# Designing a minibinder for microsporidian ribosomal protein S7

The target is 40S ribosomal protein S7 from Microsporidia.

Target sequence: MSQTTSEKKVSNLIHSLFSTQMNDKVKDSLENIKIQMVQDNEEETQAAMIIVMPIKVLDIIHQNFTSFKKNLANIFKNYNIFCVREPIYNRLSKGINRNVQERWIFDLCYPAEVQCRMTEVKNGGTVQIEKVMLERKCDFLQDDFKNMENAYKTLTDRTVIYALRHY

Starting binder, the first template: MSIEKLKVSISVDPDKSSPYPDRSYDRITVKIKNEDGYTIHEYRFSKTDFSLEVAKKIVKQTIEKYKELE

A model of the two together, with the target as the first chain:
Amino acid sequence: MSQTTSEKKVSNLIHSLFSTQMNDKVKDSLENIKIQMVQDNEEETQAAMIIVMPIKVLDIIHQNFTSFKKNLANIFKNYNIFCVREPIYNRLSKGINRNVQERWIFDLCYPAEVQCRMTEVKNGGTVQIEKVMLERKCDFLQDDFKNMENAYKTLTDRTVIYALRHY
Amino acid sequence: MSIEKLKVSISVDPDKSSPYPDRSYDRITVKIKNEDGYTIHEYRFSKTDFSLEVAKKIVKQTIEKYKELE
Repeated sequence: MSQTTSEKKVSNLIHSLFSTQMNDKVKDSLENIKIQMVQDNEEETQAAMIIVMPIKVLDIIHQNFTSFKKNLANIFKNYNIFCVREPIYNRLSKGINRNVQERWIFDLCYPAEVQCRMTEVKNGGTVQIEKVMLERKCDFLQDDFKNMENAYKTLTDRTVIYALRHY
Repeated sequence: MSIEKLKVSISVDPDKSSPYPDRSYDRITVKIKNEDGYTIHEYRFSKTDFSLEVAKKIVKQTIEKYKELE
């Protein structure tokens, strides 16, 4: 499996930082790391990228996420970077598992806690607007929410709105 | 989280997106709560978009989704 130069930089960084926490199987899975660029609606937002990684790798980086993001920013300057788990494929289907798509909602806003989910139902149930309500104490700015929404759209072709919980 | 212990409530609530205290735009809210009483999912309908049949279907789909996430 071939990785781009940028994907290799991510794999090498993770190996350098966390090799003592990985068995050989997890280390071998680092070659599965992929980078997907976020589709942009036109300008304005900072460039963003999505790093797709095996779930065991994602679990490790979540344990030291602030340190990892700081090191990653030194490699990829001026990017909003999201880390998400790799999709699960079955042998007969090209579709991405719906469970993974639900987990991506949480991966994109890590480490903020999702306080609740909200669905606005319109047109007799045929239009549903999905909202992810985050705890108010998170550090995200309005542009961060737009980047999360664009990342989810890139991953799933579905629309979701991220916002702080209002009472 | 046990799916069999989830609670569903339906209420008529004022539309808080309105800057005026006019109740003509009330919405129907369906909440799914865990056994500790915290809302884990909320549905908001306008009065014209609400039907019990639609609400039951959507709630059933949501419960199935949370079951799969466990």

Every structure and outcome here is a computed prediction, with no experiment to confirm it.

## The binder's third strand and helix

Round 1. Does Y43Q/K65L/L69F improve or worsen predicted binding?

Result: Neither; it looks neutral. A polar amide replaces a ring on the binder's third strand, while its helix gains hydrophobic bulk. The binder cannot be placed reliably on the target before or after, and the starting design remains the template.

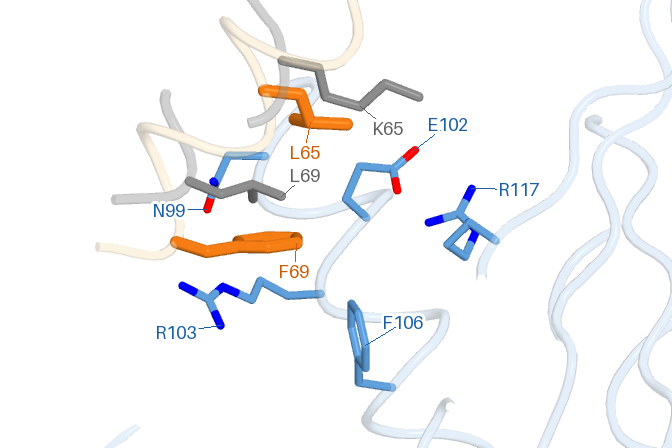
Binder mutations L69F and K65L with target N99, E102, R103, F106 and R117; old side chains are gray, new ones orange and target residues blue. In every panel, a dashed line is a polar contact in that particular model; the description keeps to bonds found in a majority of the models.

Round 2. Would the E42R/V54I variant be expected to outcompete the template for the target?

Result: No, it would plausibly lose. The mutations reverse a charge on the strand and enlarge a helix side chain. With no dependable model of the complex, contacts cannot explain the loss.

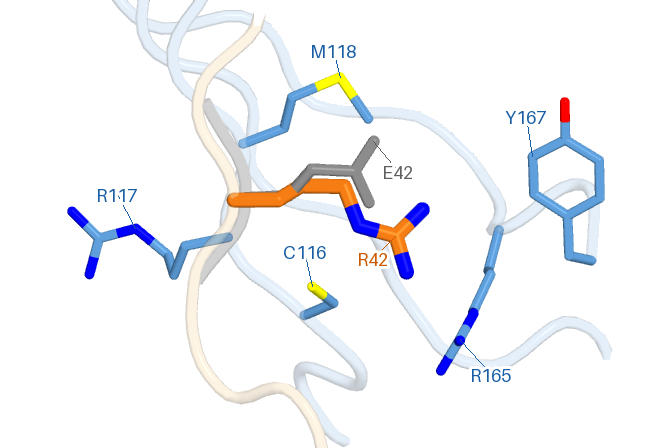
Binder mutation E42R with target C116, R117, M118, R165 and Y167.

Round 3. Gain, loss or no change from H41W/Y43H/R44Q?

Result: A predicted loss. The strand takes on a bulky indole, trades tyrosine for histidine and gives up a positive charge. Its placement stays uncertain, and no single mutation can be blamed.

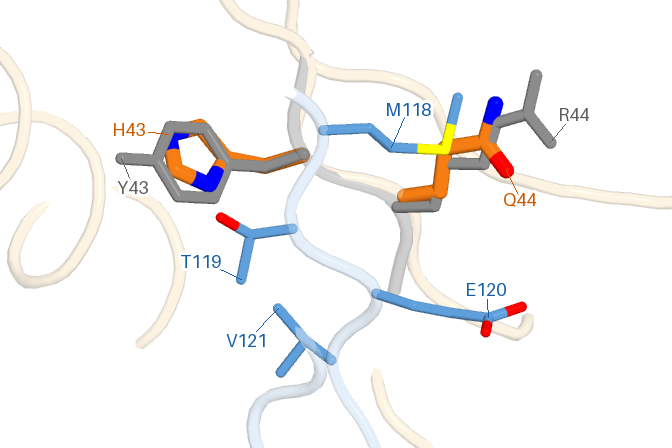
Binder mutations R44Q and Y43H with target M118, T119, E120 and V121.

Round 4. Is the F45Y/V54A variant predicted to bind the target worse?

Result: No, about equally. Adding a hydroxyl to the strand's phenylalanine and trimming the helix's valine still leaves the binder without a defined position on the target.

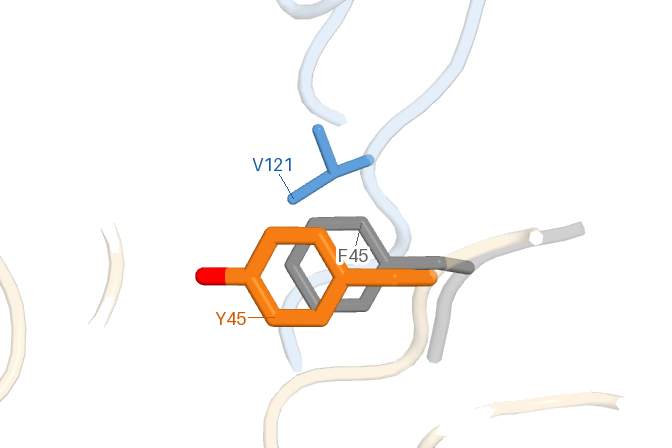
Binder mutation F45Y with target V121.

Round 5. If Y43M/I58N went into the binder, would the modelled complex be more or less stable?

Result: About equally stable. The strand gains a flexible, nonpolar methionine as the helix loses a hydrophobic isoleucine. The two effects could offset each other, but there are no trustworthy contacts to check.

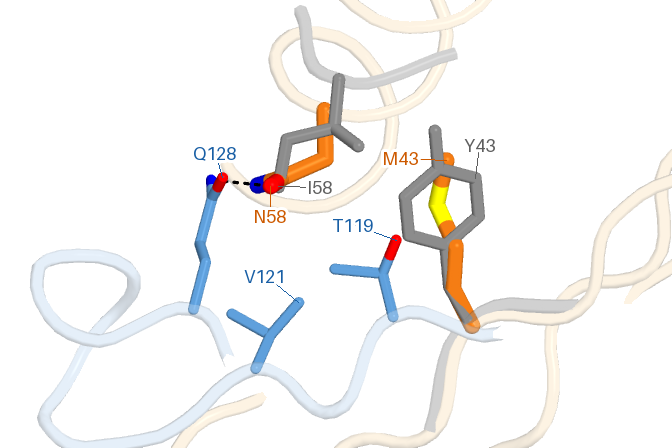
Binder mutations I58N and Y43M with target T119, V121 and Q128.

Round 6. Does F45H improve or worsen predicted binding?

Result: It worsens it. This lone mutation puts a smaller, more polar ring on the strand. Binder position 45 may prefer a hydrophobic side chain, though the complex is too uncertain to show why.

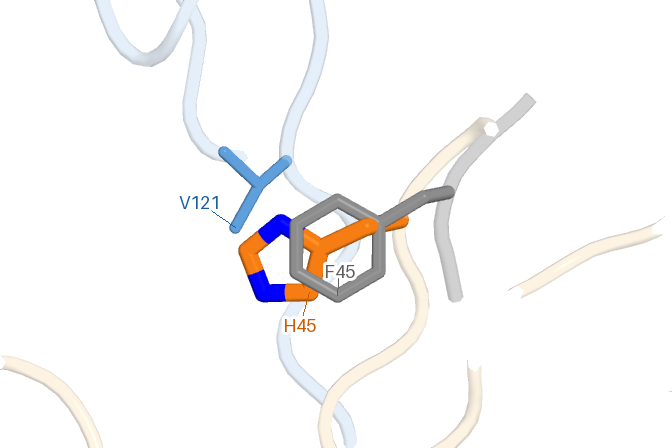
Binder mutation F45H with target V121.

Round 7. Would H41M/K65R be expected to outcompete the template?

Result: No, it would plausibly lose. The strand gives up a ring that can form hydrogen bonds, and the helix keeps its positive charge in a larger group. Where the binder sits remains unresolved, as does the cause.

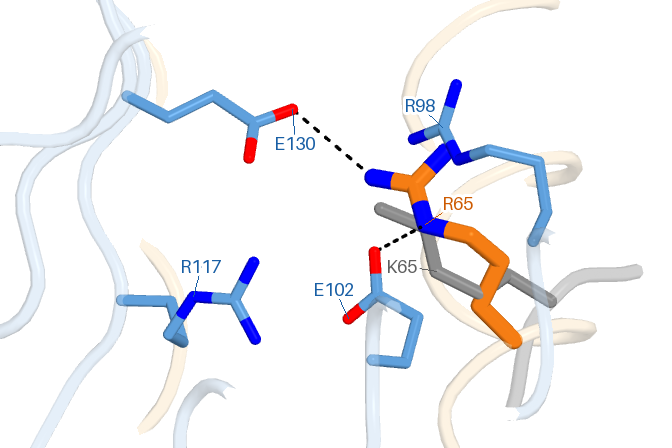
Binder mutation K65R with target R98, E102, R117 and E130.

Round 8. Gain, loss or no change from H41K/V54M?

Result: A computed loss. A lysine on the strand and a longer side chain on the helix yield no reliable placement. Every replacement of binder H41 so far has lost, though always alongside other mutations.

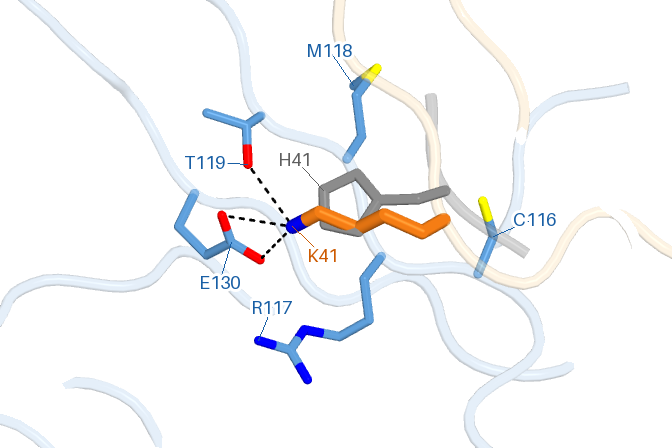
Binder mutation H41K with target C116, R117, M118, T119 and E130.

Round 9. Is the Y43L variant predicted to bind the target worse?

Result: No, far better, and it becomes the template. The binder now takes a defined position, its third strand paired with a target strand through backbone hydrogen bonds to R117 and T119. Binder L43 itself only grazes target T119, so its direct contact does not explain so large a gain. Perhaps a nonpolar side chain here lets the strands meet where tyrosine did not. If so, I58N may have masked a benefit from methionine in round 5.

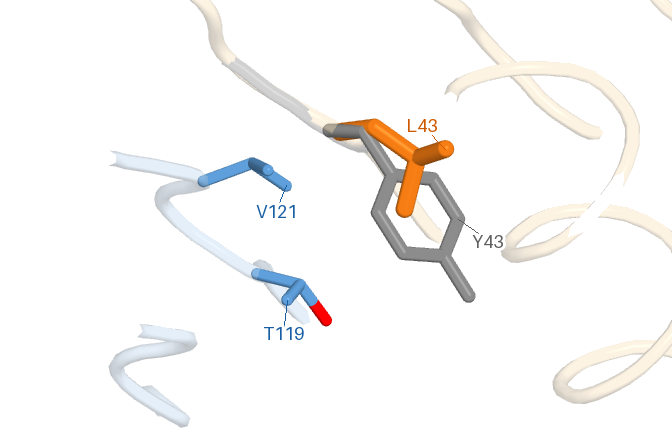
Binder mutation Y43L with target T119 and V121.

## Along the target strand, C116 to T119

Round 10. With L43F/K47R in the binder, would the modelled complex be more or less stable?

Result: About equally stable, so the template keeps L43. Binder F43 rests more fully against target T119, but binder E42 loses its packing with target M118. Loop position 47 makes no lasting contact either way. That phenylalanine is tolerated suggests the trouble with tyrosine lies in its hydroxyl.

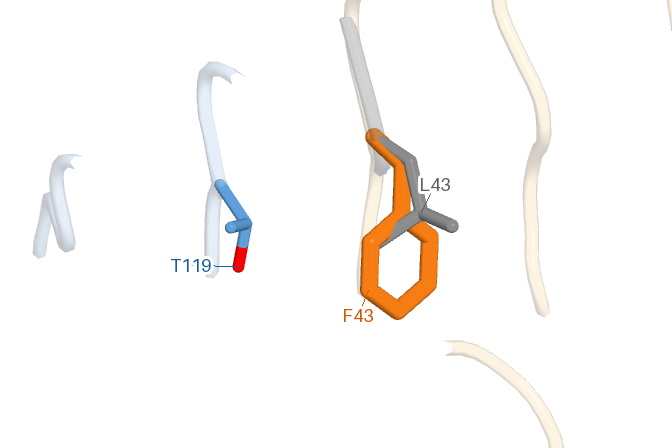
Binder mutation L43F with target T119.

Round 11. Does V8I/E42I improve or worsen predicted binding?

Result: It improves it, and both mutations carry forward. Binder I42 gives up glutamate's salt bridge to target R165 but keeps the backbone hydrogen bonds and still lies against target C116 and M118. Isoleucine favors strands and plausibly suits those nonpolar, sulfur-bearing neighbors.

Elsewhere, binder D49 gains a hydrogen bond to the backbone of target G124, binder L69 reaches target F106, and binder R44 leaves target M118. Binder K65 moves its salt bridge from target E102 to E130. Position 8 makes no steady target contact, but V8I could contribute through the fold.

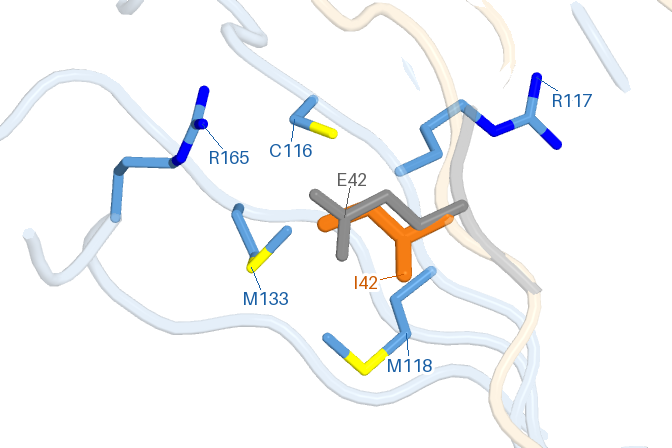
Binder mutation E42I with target C116, R117, M118, M133 and R165.

Round 12. Would H41N/F45W be expected to outcompete the template?

Result: No, it would plausibly lose. Binder H41 touches target R117 and M118 and hydrogen-bonds to T119, whereas asparagine keeps only the R117 contact. Binder W45 meets target V121 as phenylalanine does, finding no new partner for its bulk. Binder K65 regains its salt bridge to target E102, but binder L43 and L69 lose packing. The thinner contact at position 41 is a likely contributor.

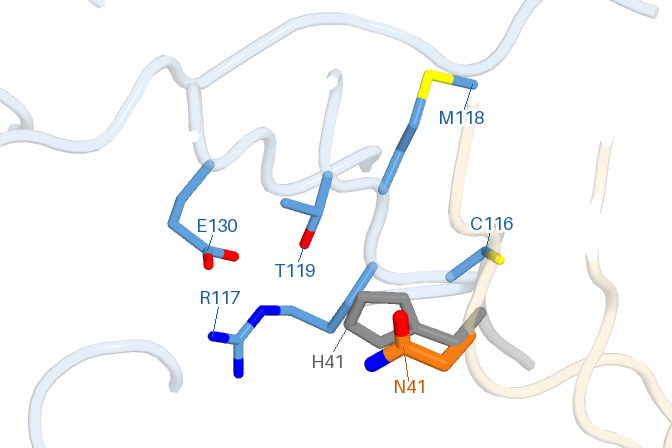
Binder mutation H41N with target C116, R117, M118, T119 and E130.

Round 13. Gain, loss or no change from I42K/E70M?

Result: A predicted loss. Binder K42 keeps isoleucine's partners, and M70 loses only a glancing contact with target R103, so the contacts explain little. A charge may be costly beside target C116 and M118, which would fit both glutamate's replacement in round 11 and the arginine variant's loss in round 2.

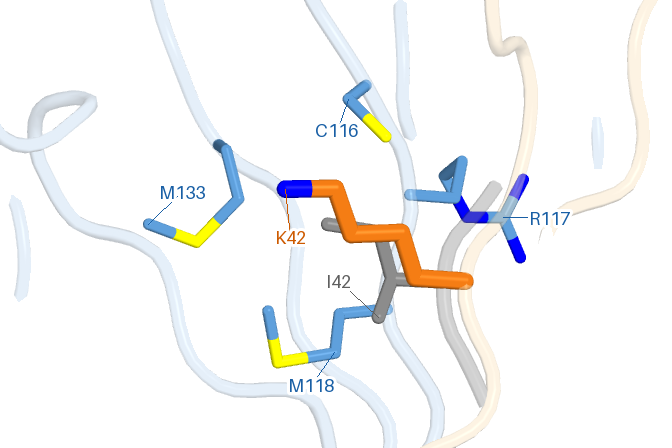
Binder mutation I42K with target C116, R117, M118 and M133.

## The target's G124 loop and R98 helix

Round 14. Is the T29A/V54L variant predicted to bind the target worse?

Result: No, better, and it is the new template. Binder V54 touches target G124, and the longer leucine reaches G125 as well. Glycines leave their backbone exposed, offering a surface that leucine can plausibly cover. Binder R44 also gains packing against target M118 and E120 and a salt bridge to the latter, while binder I58 leaves target Q128. Position 29, on the binder's second strand, has no steady target contact, but an indirect effect remains possible.

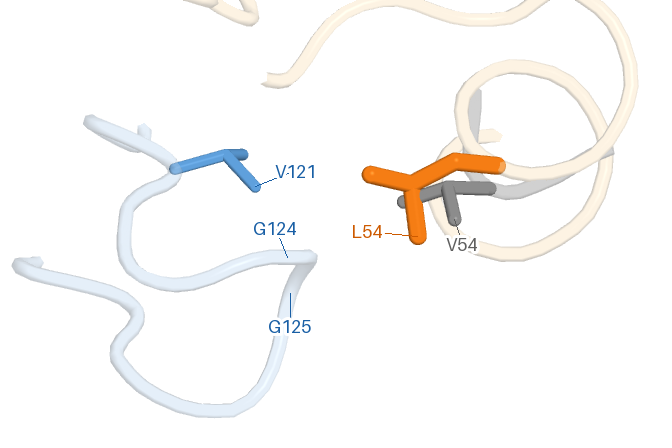
Binder mutation V54L with target V121, G124 and G125.

Round 15. If I40A/E68D went into the binder, would the modelled complex be more or less stable?

Result: Less stable. Binder D68 keeps a backbone hydrogen bond to target N99, but the shorter side chain no longer lies against target R98 and N99. Binder A40 preserves the backbone pairing with target R117, although alanine favors strands less than isoleucine does. Either shortening could be responsible.

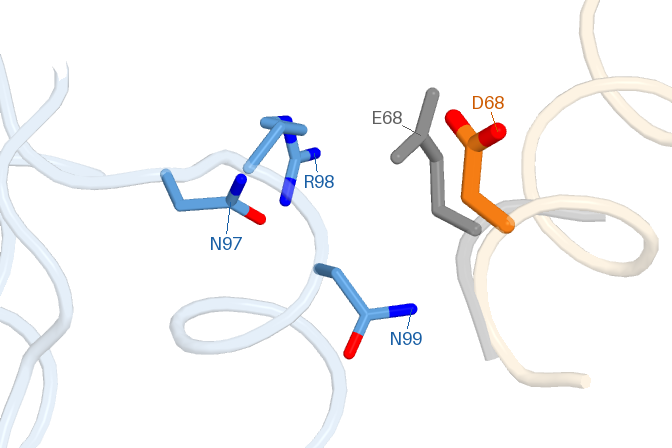
Binder mutation E68D with target N97, R98 and N99.

Round 16. Does D49E/F50Y/I58L improve or worsen predicted binding?

Result: Neither; it looks neutral, and the template stands. Like aspartate, binder E49 leans on target K122 and hydrogen-bonds to the backbone of N123 and G124, and it adds packing against N123. Binder L58 meets target V121 as isoleucine does, and position 50 finds no steady partner with either ring. Binder H41 loses touch with target M118.

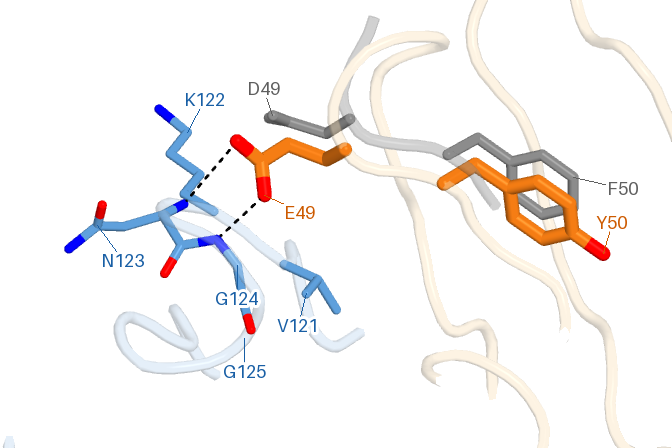
Binder mutations D49E and F50Y with target V121, K122, N123, G124 and G125.

Round 17. Would D49E alone be expected to outcompete the template?

Result: Plausibly not; they look evenly matched, and D49 stays. The extra contact with target N123 appears again without a clear benefit. Both carboxylates accept hydrogen bonds from the target loop's backbone, which may matter more than their length.

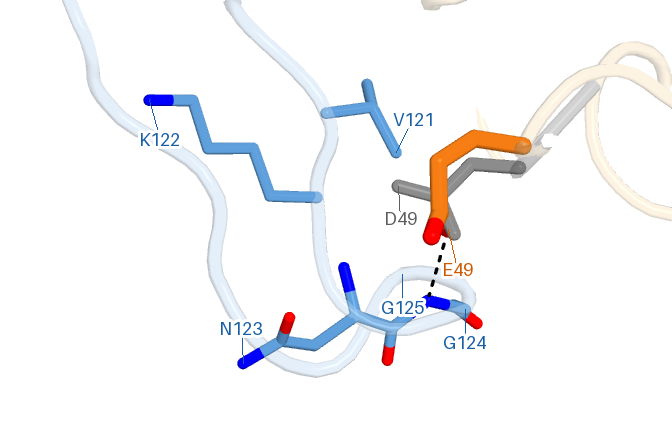
Binder mutation D49E with target V121, K122, N123, G124 and G125.

Round 18. Gain, loss or no change from R23P/R44D/K65Y?

Result: A predicted gain, and all three mutations enter the template. Binder K65 forms a salt bridge with target E130 but sits near the positive target R98. Tyrosine gives up the bridge, removes that repulsion, lies against target R98 and E102, and hydrogen-bonds to E102. Nearby, binder L69 shifts its backbone hydrogen bond from target R103 to N99, which binder E68 releases.

Binder D44 keeps the backbone pairing with target T119 and V121, but swaps a salt bridge with target E120 for neighboring negative charges. Loop position 23 has no lasting target contact. The chemistry points to Y65 as the likeliest benefit, but no variant isolates it.

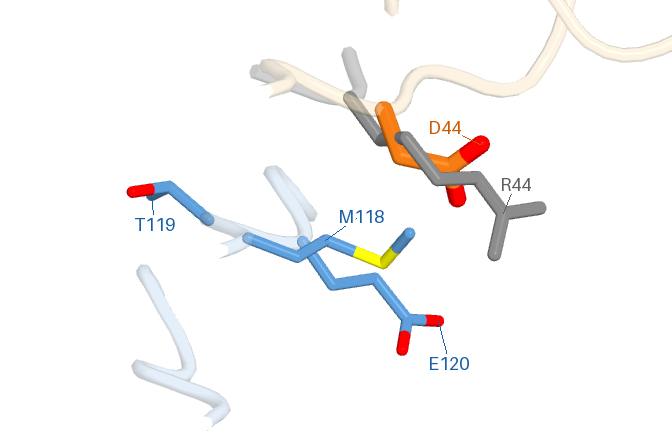
Binder mutation R44D with target M118, T119 and E120.

Round 19. Is the D49E/I58L variant predicted to bind the target worse?

Result: No, about equally, so neither mutation is kept. Binder E49 again adds packing against target N123, and L58 maintains the contact with target V121. Binder L43 settles against target T119 while binder K16 loses packing with target Y167, leaving no clear net change.

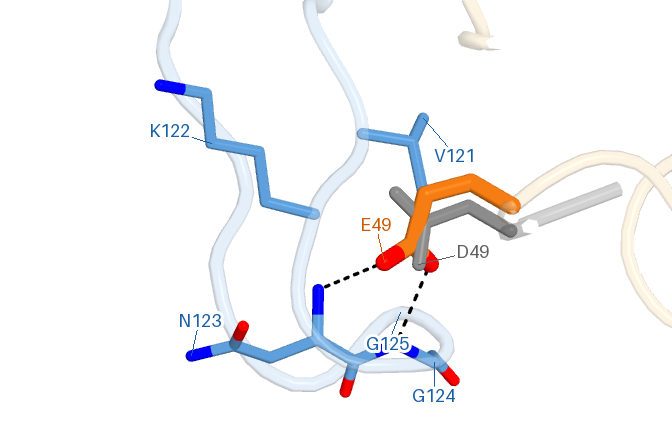
Binder mutation D49E with the target stretch from V121 to G125.

## The whole interface

The best design is the template from round 18, carrying V8I/R23P/T29A/E42I/Y43L/R44D/V54L/K65Y. It is predicted to bind far better than the start, and its interface is modelled with confidence.

Final sequence: MSIEKLKISISVDPDKSSPYPDPSYDRIAVKIKNEDGYTIHILDFSKTDFSLELAKKIVKQTIEYYKELE

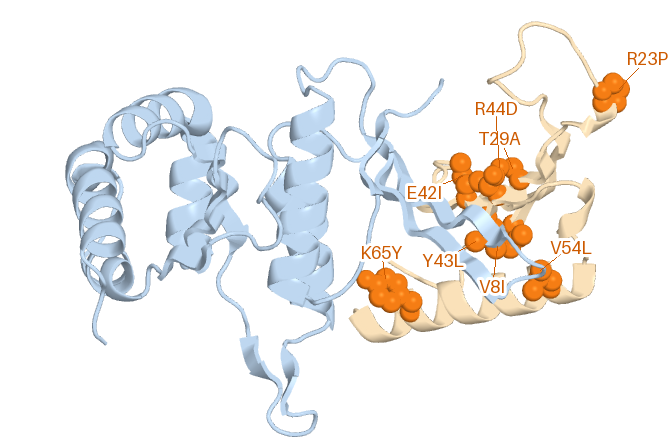
The final complex, with the target pale blue, the binder pale orange and side chains that differ from the start as orange spheres.

The predictions favor a binder strand that pairs with target R117, T119 and V121 through the backbone of positions 40, 42 and 44. Along it, they favor histidine at 41 to hydrogen-bond with target T119, a hydrophobic residue such as isoleucine at 42 against target C116 and M118, and phenylalanine at 45 against target V121. Leucine in place of tyrosine at 43 is the one large, isolated gain, and phenylalanine appears acceptable there too. Position 44 accommodates arginine or aspartate, with no evidence that aspartate itself helps.

Around the target loop, the models favor either acidic side chain at binder position 49, leucine at 54 over target G124 and G125, and isoleucine or leucine at 58 beside target V121. Binder Y65 and L69 cover the target helix at R98, N99 and E102, while binder K16 hydrogen-bonds to target Y167.

The clearest things to avoid in the binder, by these predictions, are tyrosine at 43 and histidine at 45. Combined mutations also argue, less firmly, against replacing H41, putting a charge at 42, or shortening I40 and E68 together.